# Shaping a minibinder for a bacterial carboxypeptidase

The target is a D-alanyl-D-alanine carboxypeptidase family protein from Pseudomonadota, possibly a single domain of the full protein.

Target sequence: MEAQDLVVVEIDILGREQRLTPAAAGAWKEMRAAADADGIGLQIVSAFRSFDHQVDIIRRKIEAGQTVEEILSVSAPPGYSEHHTGCAVDIGTSGCGSLEEVFEQSEAFAWLTENAAQYRFSMSFPRDNAYGYRHEPWHWAYREA

The binder is a helical miniprotein of 73 residues.

Starting sequence: SEKEIKKLIKKLRKEVKNAKSEKEAKKIHNKLRDALLKVKNNAHKLPKKFVKRSRKELLKLVEELEKRFDVLQ

A model of the two together, with the target as the first chain:
Amino acid sequence: MEAQDLVVVEIDILGREQRLTPAAAGAWKEMRAAADADGIGLQIVSAFRSFDHQVDIIRRKIEAGQTVEEILSVSAPPGYSEHHTGCAVDIGTSGCGSLEEVFEQSEAFAWLTENAAQYRFSMSFPRDNAYGYRHEPWHWAYREA
Amino acid sequence: SEKEIKKLIKKLRKEVKNAKSEKEAKKIHNKLRDALLKVKNNAHKLPKKFVKRSRKELLKLVEELEKRFDVLQ
């Protein structure tokens, strides 16, 4: 489940390495370049996330006083996050950030809806998804044929 | 300008201090990312020390927010 073959696809604005599998990284770079050519800025907010990183996220939420029910309503348990595959990206754009439903109203989301499939990216948690997770318009994953 | 960035950082510091929910924290986190981009995009027009201090303070605010709220899923 956790990817081992990863490349740094970019250093984000927070100074953090964002990593993807080689195949996902290649596809991301092509998609981002195409979006840039159309005047659409796509940013990685979060990509590869190790099992240990997800454990730390859950632990911090518990320490902050969140219940397990609250945490699991928005967070995958360690080992179950699609970000462990190295193929998932939380996408943001300037002025309309990731991790908020308003991302669905952005030009970036409209562009992704029209164009992401040709780069083998698809939205993992659309409205009324089979997993019962809330709609996550920012969460897109690379899928090999 | 320097003055615009100083005002933005002061406003964001207050928002981080006053944040009460994960929903608010996500919005503020996005604003902090936008502020970092603004500093980066204007760095060539600004004193190097001011750029370094502004980035350091913005990253510190990101860390403070992330300790209280986990904005990543």
């Amino acid at each position: 489940m956790e990817a081992q073959d990863l490349v740094v696809v970019e250093i984000d604005i927070l100074g953090r390495e964002q990593r993807l599998t080689p195949a996902a990284a290649g596809a991301w770079k092509e998609m981002r370049a195409a979006a840039d050519a159309d005047g659409i800025g796509l940013q990685i907010v979060s990509a590869f996330r190790s099992f240990d990183h997800q454990v730390d996220i859950i632990r911090r939420k518990i320490e902050a006083g969140q219940t397990v029910e609250e945490i699991l309503s928005v967070s995958a348990p360690p080992g179950y996050s699609e970000h462990h595959t190295g193929c998932a990206v939380d996408i943001g754009t300037s002025g309309c950030g990731s991790l908020e439903e308003v991302f669905e109203q952005s030009e970036a989301f409209a562009w992704l809806t029209e164009n992401a499939a040709q780069y083998r990216f698809s939205m993992s948690f659309p409205r009324d998804n089979a997993y019962g997770y809330r709609h996550e318009p920012w969460h897109w994953a690379y899928r090999e044929a | 300008s320097e003055k615009e960035i100083k005002k933005l950082i002061k406003k964001l510091r207050k928002e981080v201090k006053n944040a009460k929910s994960e929903k608010e924290a996500k919005k503020i986190h996005n604003k902090l990312r936008d502020a970092l981009l603004k500093v980066k995009n204007n760095a060539h027009k600004l004193p190097k020390k001011f750029v370094k201090r502004s980035r350091k303070e913005l990253l510190k605010l990101v860390e403070e927010l992330e300790k209280r709220f986990d904005v990543l899923q």

The site on the target includes a stretch from Ile13 to Arg16, a strand around Gln43 and Val45, a loop from Ser94 to Glu100, and a region around Arg49, Lys61 and Val74. The binder faces it with its second and third helices and its C-terminal tail.

Every structure and effect here is computed from predicted complexes, and none is measured. Each variant is compared with the parent sequence, the best design so far, and its substitutions carry forward only if it ranks better.

## The binder's tail and the target's Ser94–Glu100 loop

What does K67E/Q73N do? The binder's Lys67 has no steady contact, while the backbone of Gln73 hydrogen-bonds to the target's Arg49. The pair is expected to enhance affinity and becomes the parent sequence. Asn73 keeps that bond and also packs against the target's Val74. Glu67 makes no lasting contact, so the shorter amide is the likelier contributor.

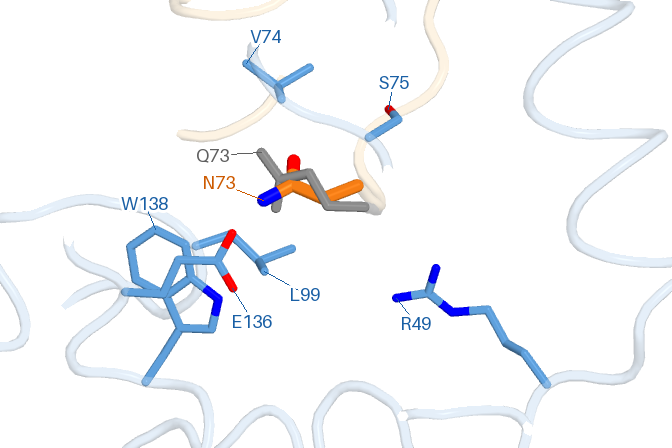
Q73N near the target's Arg49 and Val74, with the old side chain gray, the new one orange and target residues blue. Only one of the repeated predictions is pictured each time, with dashes for its possible hydrogen bonds; a bond that most other predictions lack is treated as absent in the text.

How about K27R/N30Q/D34E? All three sit on helix 2, facing the target's loop: Lys27 rests on Glu100, Asn30 hydrogen-bonds to Ser98 and Glu100, and Asp34 bonds to the Gly95 backbone. This variant ranks worse. Glu34 retains its bond, but Gln30 loses both and Arg27 only grazes the loop. Longer side chains may fit poorly this close to the target's backbone.

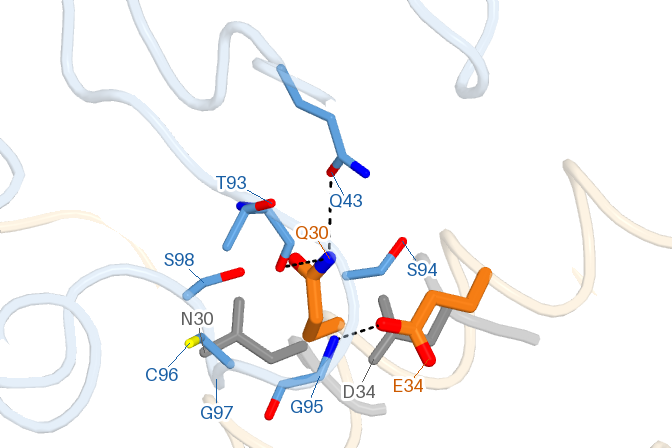
N30Q and D34E beside the target's Ser94 to Ser98.

What happens with H29Y/N30G? The binder's His29 brushes the target's Leu14, and Asn30 holds its two bonds to the loop. The ranking is essentially unchanged. Tyr29 packs on the target's Leu14 and Ser98, and although Gly30 gives up the asparagine's bonds, the binder's Lys26 gains a backbone-to-backbone bond with Ser98. Gains and losses may cancel.

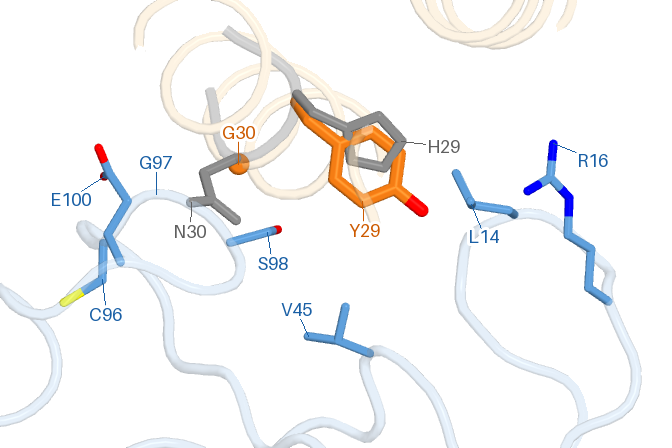
H29Y and N30G near the target's Leu14, Gly97 and Ser98.

How does L36M/D70Q/L72G fare? The binder's Leu36 packs on the target's Ile13. In the tail, Asp70 lies against the target's Ile57 and Lys61 and forms a salt bridge with Arg60, while Leu72 rests on Ile57. Affinity is expected to fall sharply. Met36 still reaches Ile13 and Gln70 bonds to the target's Lys61 and Ser75, but Gly72 has no side chain to bury. The binder's Glu22 and Arg55 also lose their bonds, suggesting a wider disturbance.

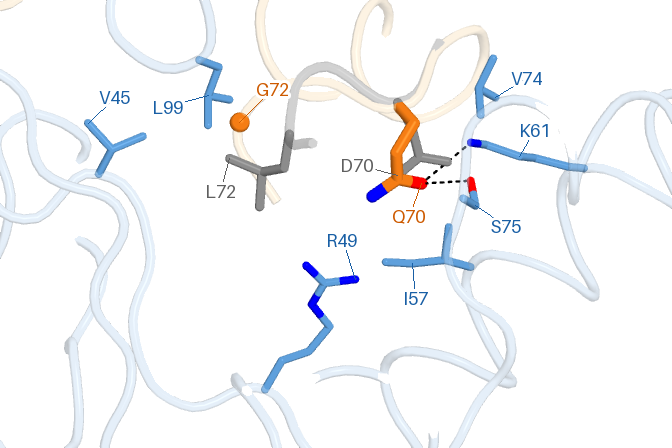
D70Q and L72G near the target's Ile57, Lys61 and Ser75, with the old binder laid onto the new pose.

What follows from H29R/R33Q/E66K? The binder's His29 lies near the target's Leu14, Arg33 packs on Ile13 and Val45 and bonds to the Ile44 backbone, and Glu66 pairs with Arg16. The variant ranks far worse, with no reliable pose from which to read contacts. Placing a lysine opposite the target's Arg16 and shortening Arg33 are both plausible causes.

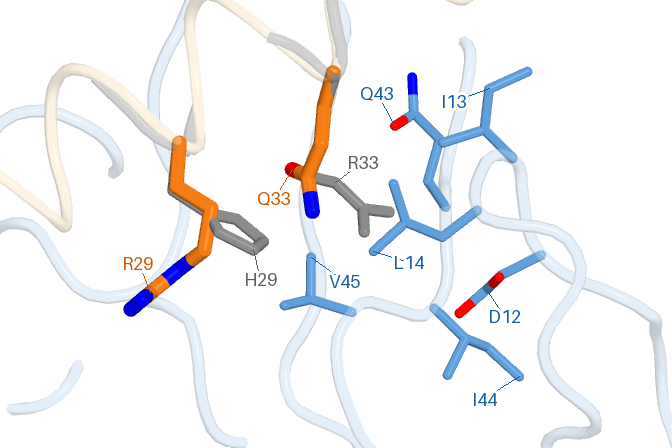
R33Q and H29R near the target's Ile13, Leu14 and Val45, with the variant laid onto the earlier design's pose.

And E22Q/N30G/D70G? The binder's Glu22 pairs with the target's Lys61 and bonds to Gln66, Asn30 holds the loop, and Asp70 pairs with Arg60. This combination ranks better and is the new parent sequence. The new residues make only glancing contacts, but the binder's Lys26 and His29 now bond to the target's Ser98, and Lys26 packs on Leu99. The Lys26 bond also appeared with the earlier N30G, so glycine may let helix 2 settle closer, though it cannot take sole credit.

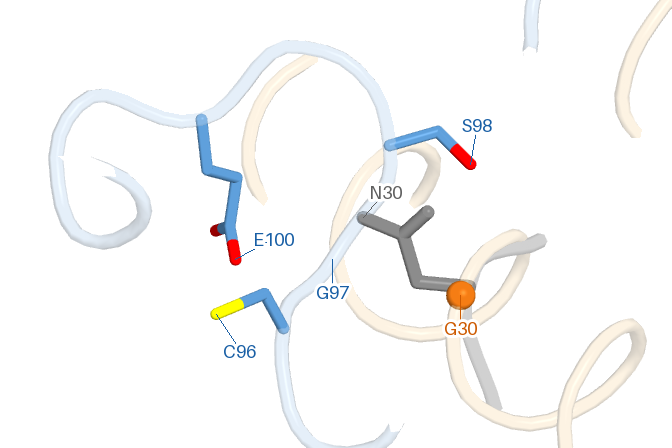
N30G facing the target's Cys96, Gly97 and Ser98.

## Around the target's Ile13, Leu14 and Arg16

What comes of V62I/E66D on helix 3? Val62 packs on the target's Leu14, and Glu66 forms the salt bridge with Arg16. The pair is expected to reduce affinity. Both interactions survive, so the contacts offer no clear explanation.

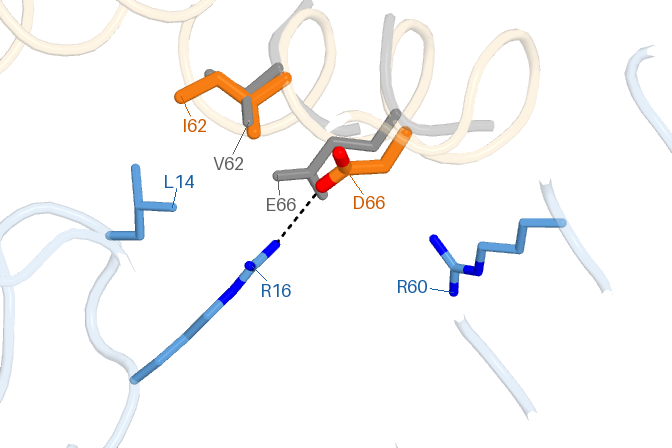
V62I and E66D beside the target's Leu14 and Arg16.

Does E15M/K27R/L37V matter? The binder's Glu15, on helix 1, has no steady contact, while Lys27 skims the target's Gly97 and Glu100 and Leu37 skims Ile13, Gln43 and Ser94. Predicted affinity stays about level. Val37 packs on Ile13, Arg27 remains peripheral and Met15 stays out of contact, suggesting that these positions contribute little.

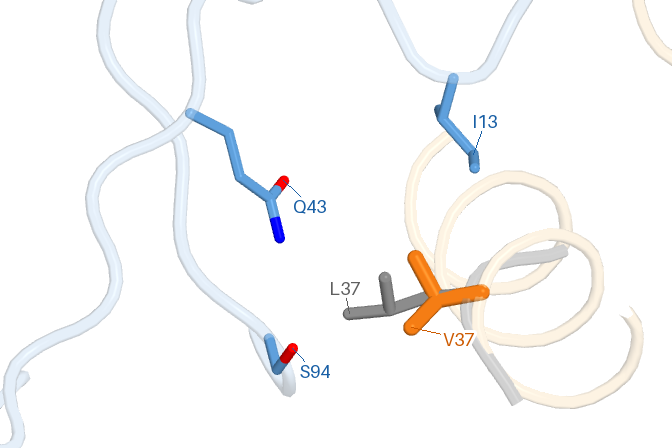
L37V near the target's Ile13, Gln43 and Ser94.

Where does K26R/R33K/E66A land? The binder's Lys26 holds the target's Ser98 and Leu99, Arg33 now packs on Ile13 and bonds to Gln43, and Glu66 pairs with Arg16. It ranks much worse. Arg26 keeps hold of the loop, though near the like charge of the target's Arg134. Lys33 loses the Gln43 bond and Ala66 cannot form a salt bridge, so the loss of polar anchors on both helices is a likely cause.

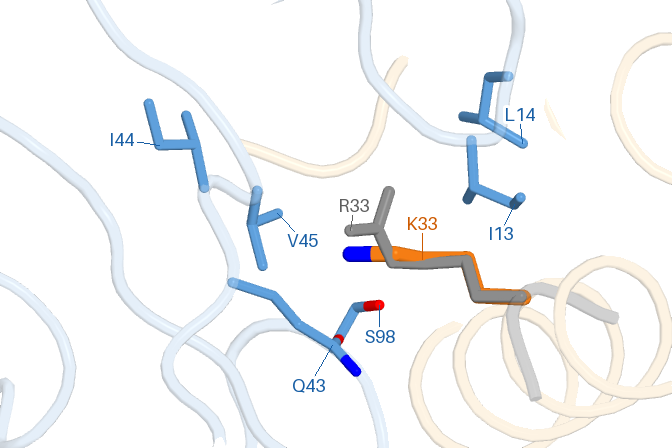
R33K near the target's Ile13, Gln43 and Val45.

What is the effect of H29F/L59E/V71L? The binder's His29 bonds to the target's Ser98, Leu59 packs on Leu14, and Val71 just reaches Leu99. These substitutions are expected to reduce affinity. Phe29 packs on Val45 and Ser98 but cannot hydrogen-bond through its ring, and the binder's Lys26 loses its Ser98 bond too. Leu71 stays marginal, while Glu59 hardly meets Leu14, probably a poor partner for a carboxylate.

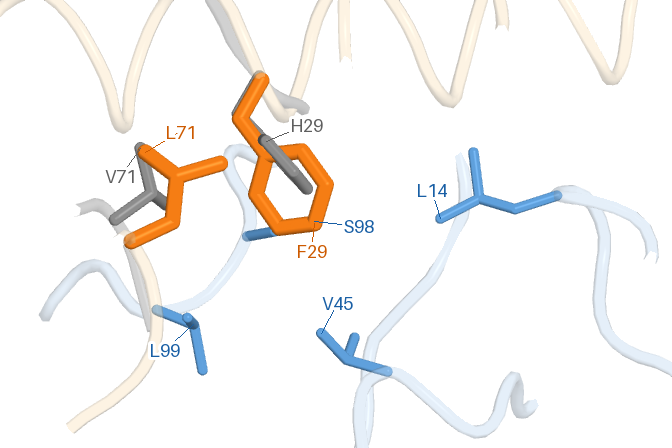
H29F and V71L near the target's Val45, Ser98 and Leu99.

## Along helix 2 and out to the tail

What do the aromatic rings of R33F/N73W do? The binder's Arg33 contacts the target's Ile13 and Gln43, while Asn73 bonds through its backbone to Arg49 and packs on Val74 and Leu99. A large drop in affinity is expected. Phe33 packs well but forms no Gln43 bond, Trp73 moves over to the target's Leu14 and Ser46, and the bonds to Ser98 disappear. The indole may be too bulky for the tail's former position.

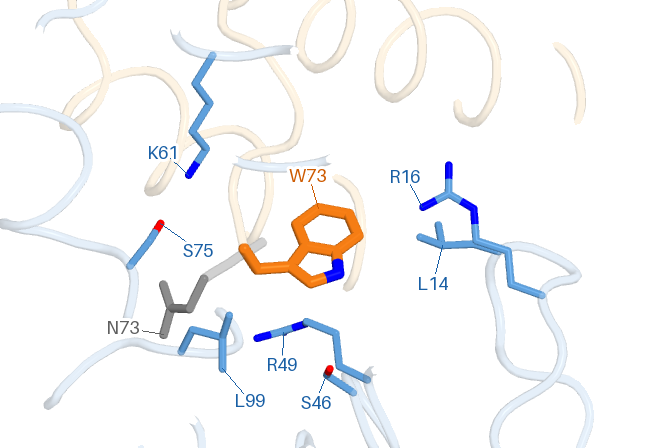
N73W amid the target's Leu14, Ser46, Arg49 and Leu99.

How does L37V/L65I compare? The binder's Leu37 sits at the fringe of the target's Ile13, and Leu65 has no steady contact. The variant ranks on a par with the parent sequence. Val37 again packs on Ile13, apparently to little effect, and Ile65 stays off the target.

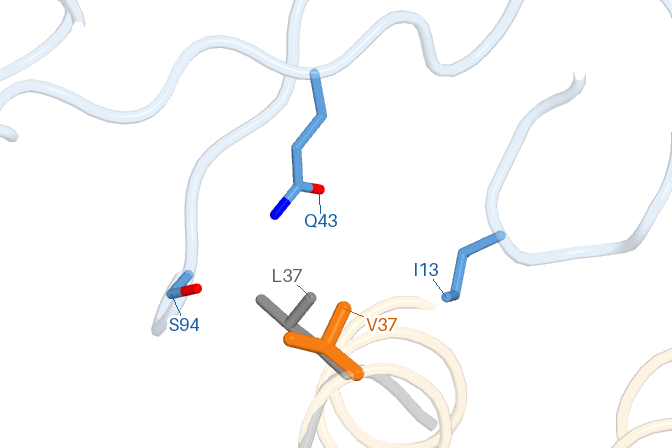
L37V beside the target's Ile13 and Gln43.

What about K27R/L65I/E67K? The binder's Lys27 grazes the target's Gly97 and Glu100, Leu65 makes no lasting contact, and Glu67 brushes Ala64. Again the ranking hardly moves. Arg27 and Lys67 touch the target only lightly, and Ile65 stays clear. Since restoring Lys67 seems harmless here, Q73N looks more like the source of the first variant's gain.

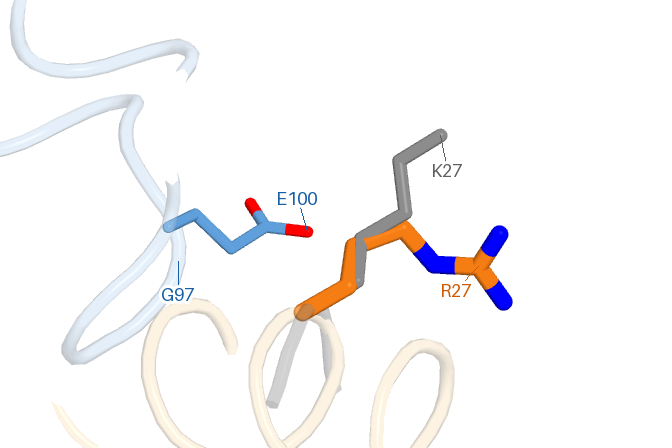
K27R near the target's Gly97 and Glu100.

What does K27F/R33K/L36Q bring? The binder's Lys27 is at the edge of the target's loop, Arg33 and Leu36 both pack on Ile13, and Arg33 bonds to Gln43. The result ranks far worse. Phe27 remains peripheral, Lys33 shifts toward the target's Ile44 and Val45, and Gln36 loses steady contact. The binder's Lys40 also leaves Ile13, so uncovering that hydrophobic side chain probably explains much of the decline.

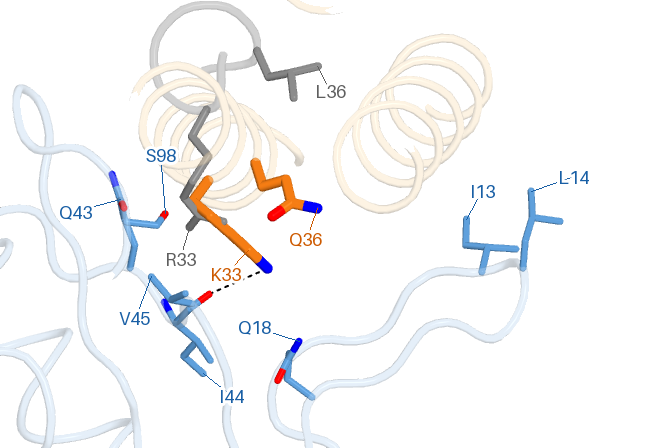
R33K and L36Q near the target's Ile13, Gln43 and Val45.

How does the complex respond to K23D/D34V/K40I? The binder's Lys23 is just within reach of the target's Glu100, Asp34 packs on Ser94 and bonds to the Gly95 backbone, and Lys40 lies on Ile13. The variant is expected to reduce affinity greatly, and no trustworthy pose emerges. Valine's side chain cannot replace the aspartate's bond, and Asp23 may repel Glu100, but neither idea is tested alone.

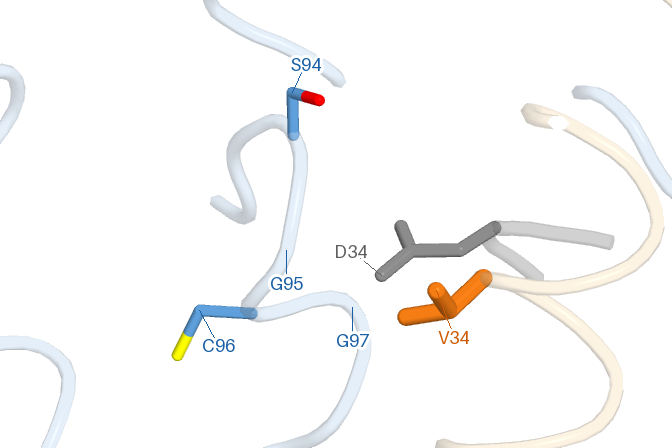
D34V beside the target's Ser94 and Gly95.

What changes with K26L/E66H/N73R? The binder's Lys26 holds the target's Ser98 and Leu99, Glu66 pairs with Arg16, and Asn73 sits against Arg49, Val74 and Leu99. This one ranks far below the parent sequence. Leu26 keeps the backbone bond but loses Leu99, His66 leaves Arg16, and Arg73 abandons all of the asparagine's partners. Weakening three separate anchors plausibly accounts for it.

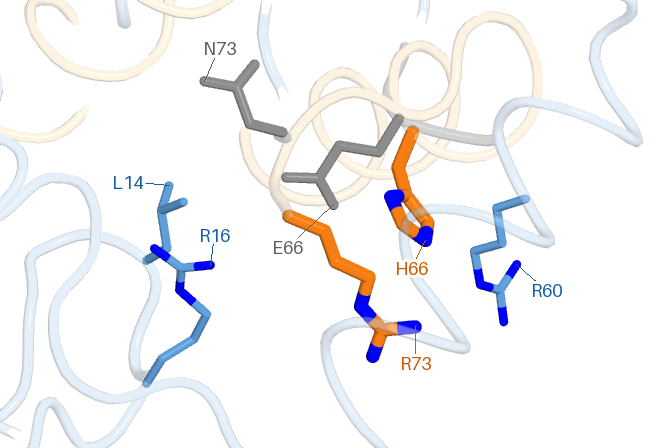
N73R and E66H near the target's Leu14, Arg16 and Arg60, with the old binder laid onto the new pose.

## The rim of the target's Ile13 patch

Where does K27P/L37R/V62I rank? The binder's Lys27 and Leu37 lightly touch the target's loop and Ile13 respectively, and Val62 packs on Leu14. It ranks worse, despite added contacts. Pro27 packs on the target's Glu100, Arg37 bonds to Gln43, and Ile62 stays on Leu14, but the binder's Leu36 loses Ile13. Proline may also strain helix 2, and V62I has now appeared in two poorer variants.

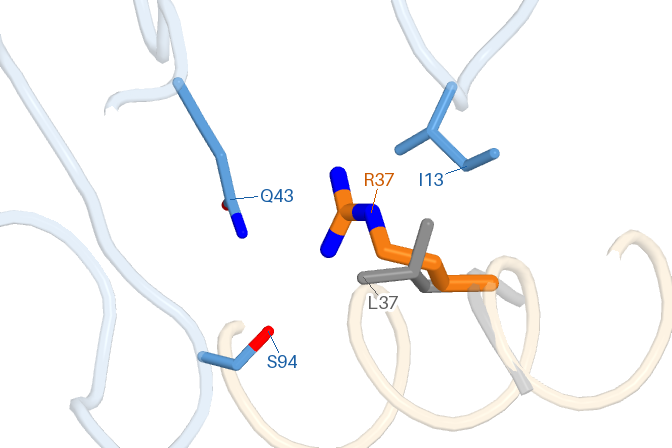
L37R near the target's Ile13 and Gln43.

What does D34T/R55W/L59M change? The binder's Asp34 and Arg55 bond to the target's backbone at Gly95 and Ile13 respectively, and Leu59 packs on Leu14. The trio is expected to reduce affinity. Thr34 and Trp55 pack without those bonds, while Met59 remains on Leu14. The binder shifts and loses its bonds to the target's Ser98, suggesting that the original polar contacts help position it.

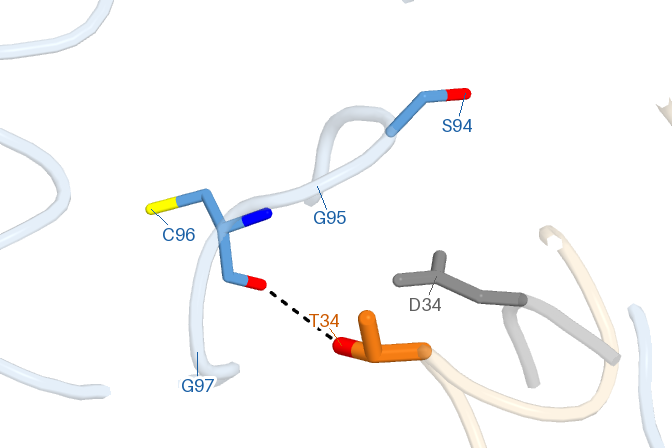
D34T beside the target's Ser94 and Gly95.

And what of L36W/N73L? The binder's Leu36 covers the target's Ile13, and Asn73 contacts Arg49, Val74 and Leu99. The variant ranks much worse. Trp36 still packs on Ile13, but the binder's Arg33 and Lys40 come off it, perhaps crowded out by the ring. Leu73 retains only Leu99, so a hydrophobic residue of similar size does not seem to replace asparagine.

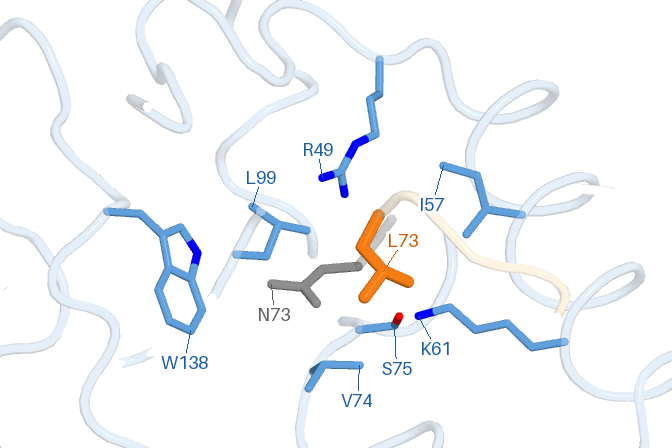
N73L near the target's Arg49, Val74 and Leu99.

## The interface as a whole

The best design carries E22Q/N30G/K67E/D70G/Q73N. It ranks far better than the starting sequence, and its interface is predicted with confidence.

Final sequence: SEKEIKKLIKKLRKEVKNAKSQKEAKKIHGKLRDALLKVKNNAHKLPKKFVKRSRKELLKLVEELEERFGVLN

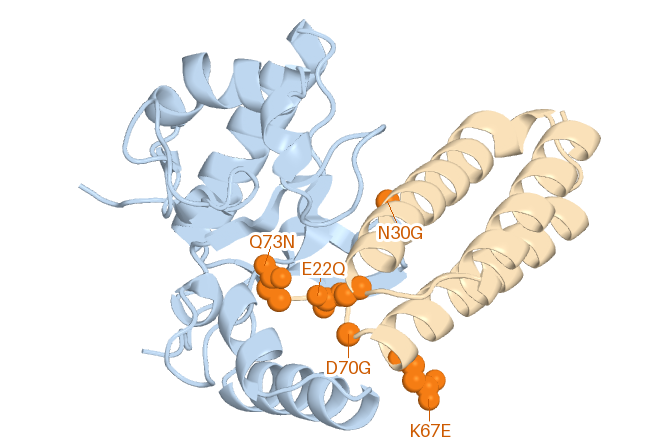
The final complex, with the target pale blue, the binder pale orange and side chains that differ from the start as orange spheres.

Because every variant combines substitutions, lessons about single positions are inferences. The predictions favor a binder that covers the target's Ile13 with Leu36 and the long side chains of Arg33 and Lys40, and Leu14 with the moderately sized Leu59 and Val62. Polar anchors surround this patch: Arg33 to the target's Gln43, Arg55 to the Ile13 backbone, and Glu66 to Arg16.

Against the target's Ser94–Glu100 loop, they favor a close approach, with glycine at binder position 30, Lys26 and His29 bonding to Ser98, and Asp34 bonding to the Gly95 backbone. In the tail, they favor Leu72 on the target's Ile57 and a compact, polar Asn73 among Arg49, Val74 and Leu99.

Conservative changes at binder positions 27, 37 and 65 appear tolerated, as does either charge at 67. The predictions argue against large or hydrophobic residues at 73, polar or bulky ones at 36, and replacing Arg33, Asp34 or Glu66, even with a residue of the same charge.